# Designing a minibinder against GrdX

A phenylalanine sits on a helix of GrdX, a protein from *Coprothermobacter*, with leucines, acidic side chains and loops nearby. That surface is the site for a 64-residue minibinder. Structures and outcomes here are all computed, so each binding verdict is a prediction drawn from a modelled interface.

Target sequence (possibly one domain of the protein): MVVTNNKKVLETYPNQVQFIEGSVLDVFLQCEQLLKEGYDLVTHPLSGNLQVSKTPFKSVVLERSNENVQPKSLELIRLCIEKVKEGQPISYPDAVLEDFAFLDLELIKEPLEELL

Starting binder: SPAYTEEQMRELIKQVAIIIINAPFISGGRAEKVKRNVFDLLKERVKNFPELYEEYKEVEKLLQ

Each round mutates the working design, the best binder so far, and is compared with it.

## p.Glu11Phe + p.Leu12Phe + p.Ile19Trp

What do three aromatics do in the binder's first helix? They bring a large predicted loss. Position 11 trades target Lys54 for Leu50, position 12 leaves Phe100 for Asp99 and Leu103, and position 19 gives up Leu103 while reaching Gly48 and Glu106. The added bulk may unseat the helix, though no single mutation can be blamed.

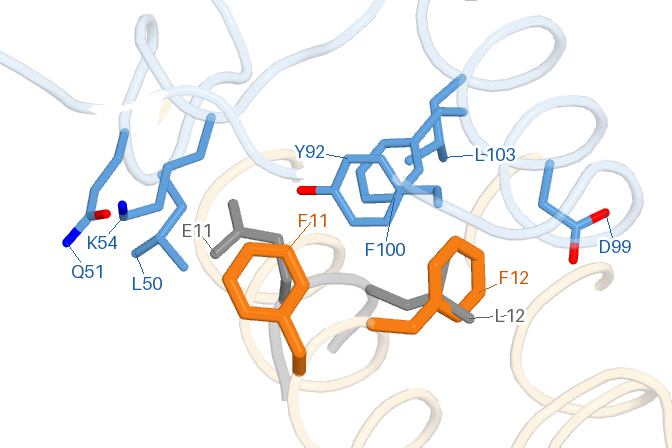
Binder p.Glu11Phe and p.Leu12Phe near target Leu50, Phe100 and Leu103, with old side chains gray, new ones orange and target residues blue. The close-ups each come from a single predicted structure, whose polar contacts are dashed; the text counts only contacts that most of the models share.

## p.Asn22Glu + p.Arg30Leu

How about a glutamate in the first helix and a leucine in the second? The modelled interface holds level, so the start remains the working design. Position 22 shifts its hydrogen bond from the backbone of target Ser47 to that of Gly48. Leu30 gives up a salt bridge to target Glu110 but escapes the like charge of Lys109, perhaps an even trade.

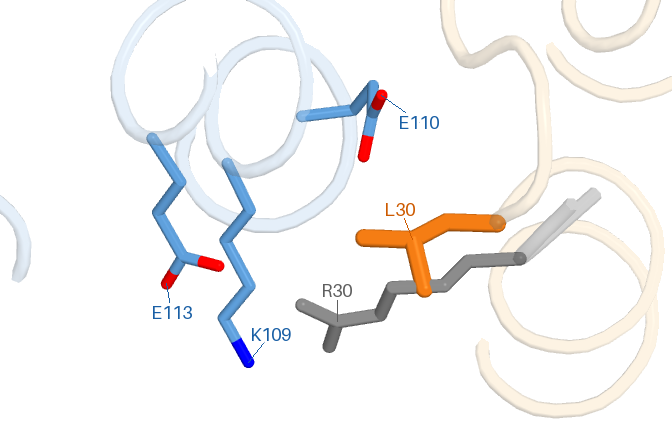
Binder p.Arg30Leu beside target Lys109, Glu110 and Glu113.

## p.Leu41Ile + p.Arg45Tyr

Can the second helix take an isoleucine and a tyrosine? The predicted loss is large, and the binder cannot be placed reliably. Leu41 originally rests against target Asp99, Phe102 and Leu103, while Arg45 forms a salt bridge with Asp99. Tyrosine cannot supply that charge, but the two mutations' effects are inseparable.

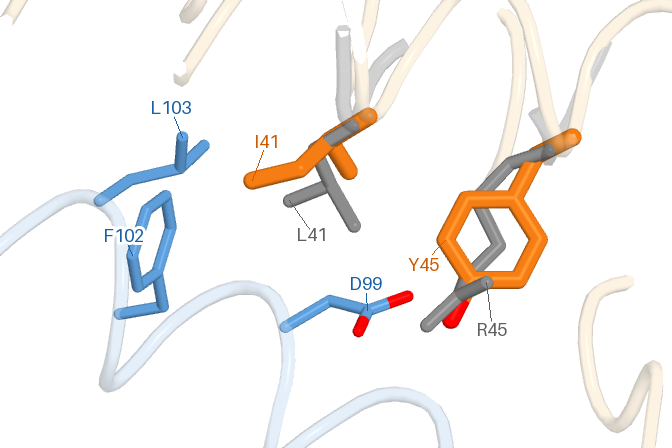
Binder p.Leu41Ile and p.Arg45Tyr, overlaid on the earlier pose, with target Asp99, Phe102 and Leu103.

## p.Ile19Tyr

What about a lone tyrosine in the first helix? The prediction hardly moves, and Ile19 stays. Tyr19 meets the same target residues, Leu103 and Leu107, so this greasy patch appears to accept a ring without rewarding it.

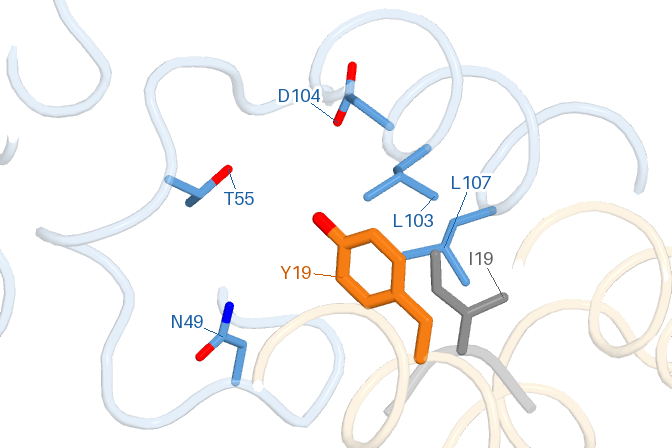
Binder p.Ile19Tyr near target Leu103 and Leu107.

## p.Glu11Ile + p.Ile18Asp + p.Arg30Leu

What happens when charges are rearranged across both helices? The modelled interface improves, and this becomes the working design. Ile11 keeps target Lys54 and Phe100 and adds a hydrogen bond from its backbone to Gln51. Asp18 moves from target Asn49 to Gly48 and Leu50, hydrogen bonding to the latter's backbone, while Leu30 has no lasting partner. A hydrophobe by the ring and an acceptor by the loop make chemical sense, but the credit belongs to the set.

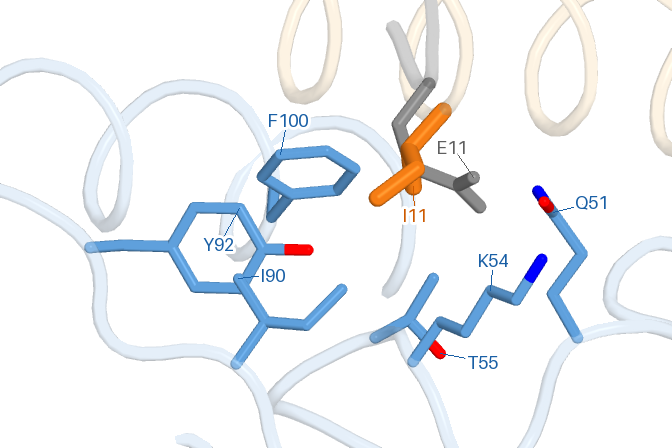
Binder p.Glu11Ile among target Gln51, Lys54 and Phe100.

## p.Ile11Glu + p.Asp18His + p.Phe25Asp

Does a more polar first helix help? No, the modelled interface deteriorates. Glu11 only grazes target Tyr92 and Phe100, His18 bonds to the backbone of Asn49 in place of Leu50, and Asp25 loses the phenylalanine's contact with Pro111. Reduced hydrophobic contact is one possible cause.

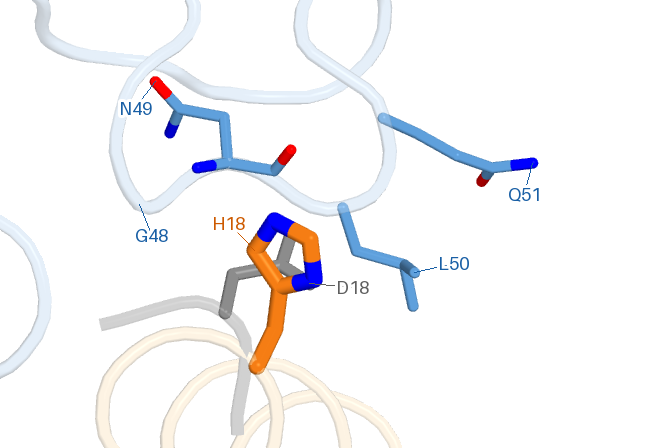
Binder p.Asp18His beside target Gly48, Asn49 and Leu50.

## p.Leu12Asn

Can an amide replace this first-helix leucine? The result is a large predicted loss. In the working design, Leu12 lies against target Phe100 and Leu103, whereas Asn12 just brushes Leu103. A polar group probably suits this oily surface poorly. Binder Gln8 also loses its hydrogen bond to the backbone of target Ser91.

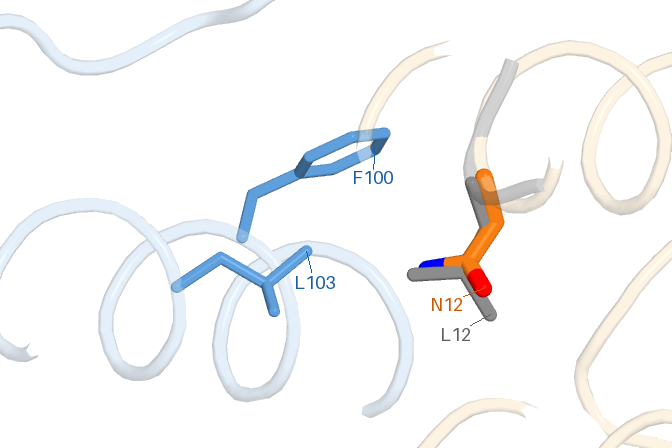
Binder p.Leu12Asn with target Phe100 and Leu103.

## p.Leu12Val

Is a smaller hydrophobe enough there? The modelled interface deteriorates, though less severely. Val12 keeps target Phe100 but misses Leu103, suggesting that reach matters too.

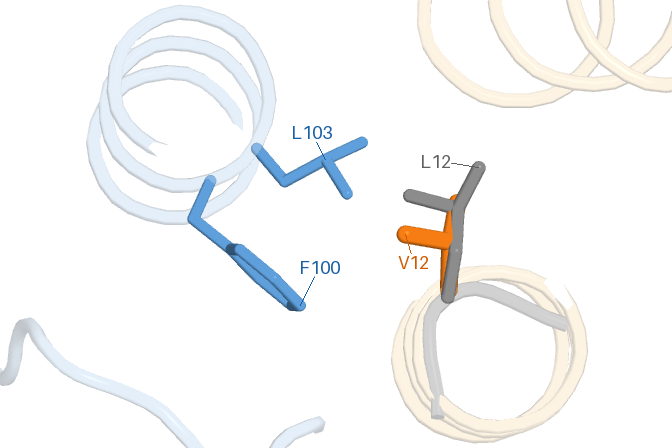
Binder p.Leu12Val with target Phe100 and Leu103.

## p.Phe25Tyr

Does a hydroxyl at the end of the first helix matter? The prediction is essentially unchanged, and Phe25 stays. The ring leaves target Pro111 and skims Val42 and Thr43, which suggests the proline contact contributes little.

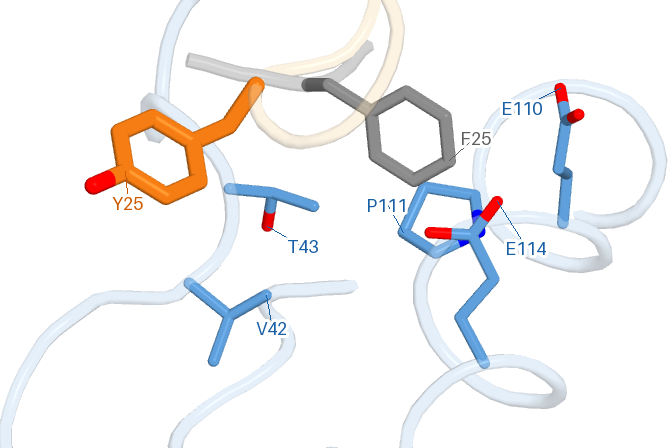
Binder p.Phe25Tyr near target Val42, Thr43 and Pro111.

## p.Leu12Ile

Can leucine's isomer stand in for it? This too is a predicted loss. Like valine, Ile12 contacts target Phe100 without Leu103, and binder Gln8 again loses its bond to target Ser91. Both side chains branch close to the backbone, so shape seems to count as well as size.

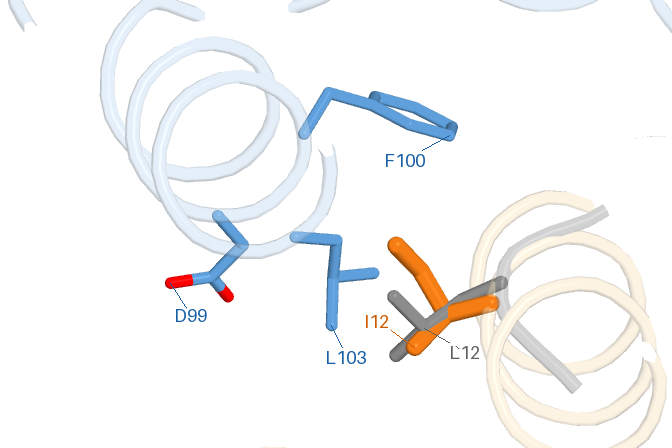
Binder p.Leu12Ile with target Asp99, Phe100 and Leu103.

## p.Ile26Ser + p.Ser27Asn

What comes of changing the loop between the binder's helices? A predicted gain follows, and both mutations join the working design. Where Ile26 leaned on target Val42, Ser26 hydrogen bonds to Glu110 and Glu114. Asn27 lightly touches Glu110, where Ser27 had no regular partner. Hydrogen-bond donors plausibly suit this acidic stretch, although neither mutation is tested alone.

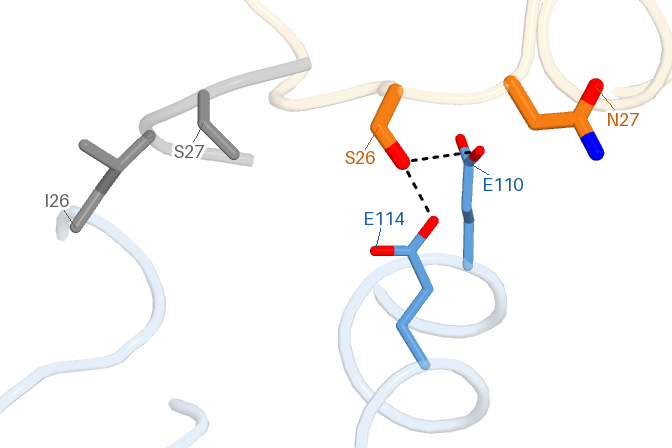
Binder p.Ile26Ser and p.Ser27Asn near target Glu110 and Glu114, with the old binder overlaid on the new pose.

## p.Asn37Ala

What if this second-helix asparagine is trimmed? The modelled interface is about as good, and Asn37 is retained. Ala37 forfeits a hydrogen bond to target Glu106 and only skims Phe102, so that bond looks dispensable.

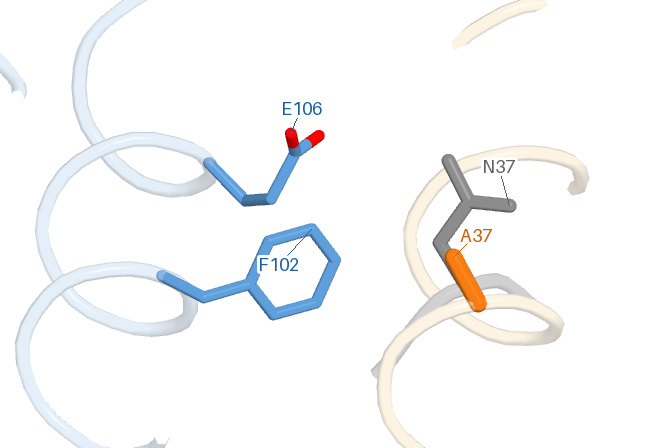
Binder p.Asn37Ala beside target Phe102 and Glu106.

## p.Pro24Met

How does methionine fare late in the first helix? The modelled interface improves, and Met24 is carried forward. Pro24 touches target Ser47, yet Met24 has no persistent partner, so its own contacts do not explain the gain. Removing proline may let the helix settle differently: binder Ile19 now meets target Leu107, and binder Asn22 rests against target Ser47 and Gly48, though some hydrogen bonds disappear.

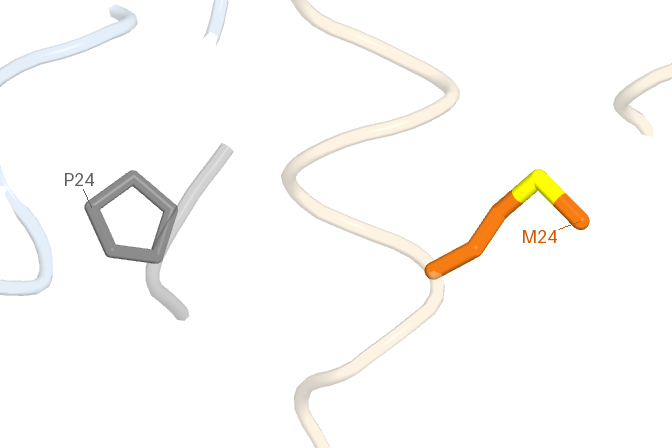
Binder p.Pro24Met, with the old binder overlaid on the new pose and no target residue close enough to draw.

## p.Tyr4Phe + p.Gln8Glu + p.Ala31Pro

What if the leading loop and both helices change together? The modelled interface deteriorates sharply. Phe4 stays against target Val96 and Asp99 but lacks the hydroxyl that bonds to Asp99. Glu8 loses the bond to target Ser91's backbone. Pro31 sits closer to target Glu110 than alanine does but may strain the second helix. Any of these could contribute.

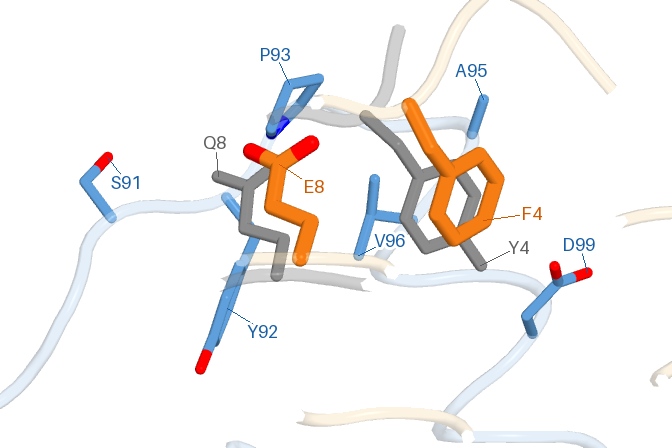
Binder p.Gln8Glu and p.Tyr4Phe near target Ser91, Tyr92, Val96 and Asp99.

## p.Leu12Tyr + p.Gln15Thr + p.Asp18Gln

Can the middle of the first helix be resurfaced? This combination gives a large predicted loss. Tyr12 adds target Asp99 to leucine's contacts, but the shorter Thr15 loses Leu103, and Gln18 drops the bond to Leu50's backbone. Binder Ile11 also parts from target Gln51 and Lys54, suggesting a looser fit along the loop.

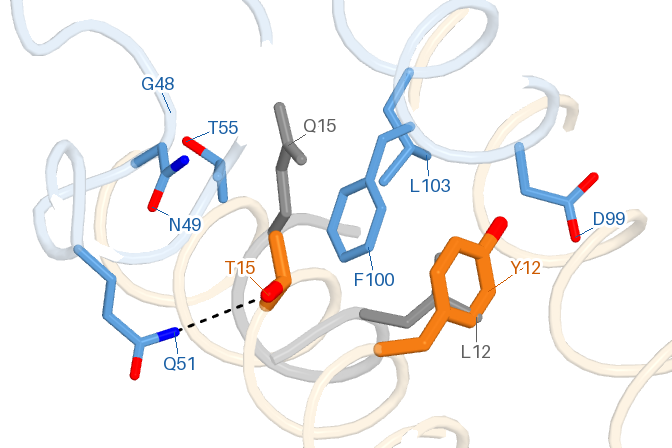
Binder p.Gln15Thr and p.Leu12Tyr near target Asp99, Phe100 and Leu103.

## p.Val34Thr

What does a hydroxyl do in the second helix? It makes no clear predicted difference, so Val34 stays. The similarly shaped Thr34 keeps the contact with target Glu106 and adds a hydrogen bond to its backbone, perhaps only repaying the cost of shedding water.

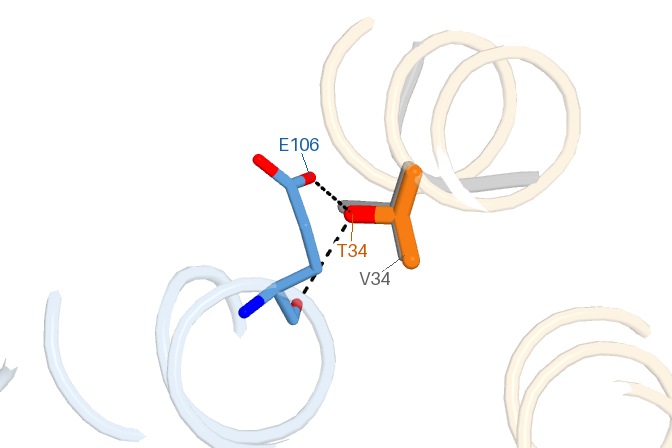
Binder p.Val34Thr beside target Glu106.

## p.Leu12Phe + p.Asp18Leu + p.Val34His

How do larger side chains fare across both helices? The modelled interface deteriorates greatly. Phe12 extends to target Asp99, and His34 bonds to Glu106 and touches Lys109. Leu18 stays beside target Gly48 and Leu50 but cannot make aspartate's hydrogen bond. That loss or crowding at position 12 could be responsible.

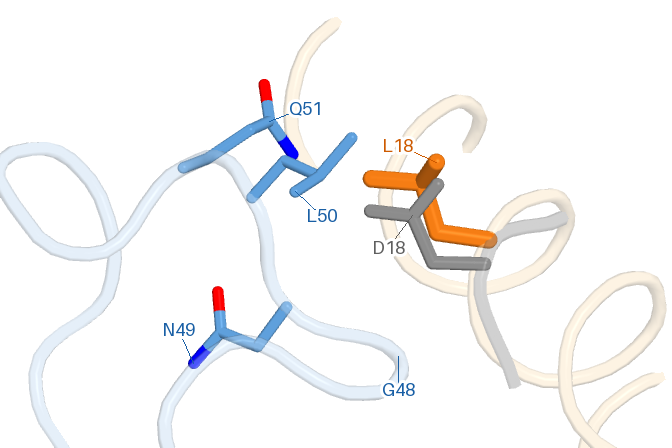
Binder p.Asp18Leu beside target Gly48 and Leu50.

## The final design

The best design carries p.Glu11Ile + p.Ile18Asp + p.Pro24Met + p.Ile26Ser + p.Ser27Asn + p.Arg30Leu. Its interface is confidently modelled and represents a large predicted gain over the start.

Final binder: SPAYTEEQMRILIKQVADIIINAMFSNGGLAEKVKRNVFDLLKERVKNFPELYEEYKEVEKLLQ

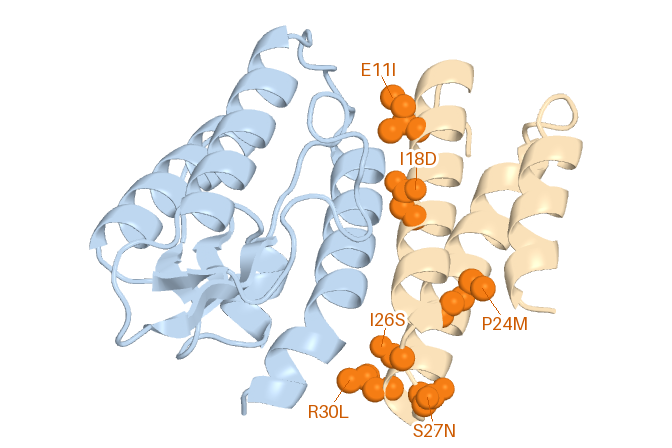
The final complex, with the target pale blue, the binder pale orange and side chains that differ from the start as orange spheres.

## What GrdX wants from a binder

The predictions favor a hydrophobic core over target Phe100, Leu103 and Leu107, covered by binder Ile11, Leu12, Val16, Ile19, Val38 and Leu41. Position 12 has the clearest preference, since asparagine, valine and isoleucine each do worse than leucine. Every combination with an aromatic there also fares badly, whereas position 19 tolerates tyrosine.

Around that core, the favored designs use polar partners: binder Tyr4 and Arg45 for target Asp99, Gln8 for the Ser91 backbone, Asp18 for the Leu50 backbone, and Ser26 for Glu110. The evidence for these comes from combined mutations, so each is less certain individually. Proline at binder position 24 is best avoided, while changing the hydrogen bonds to target Glu106 from position 34 or 37 alone makes little predicted difference.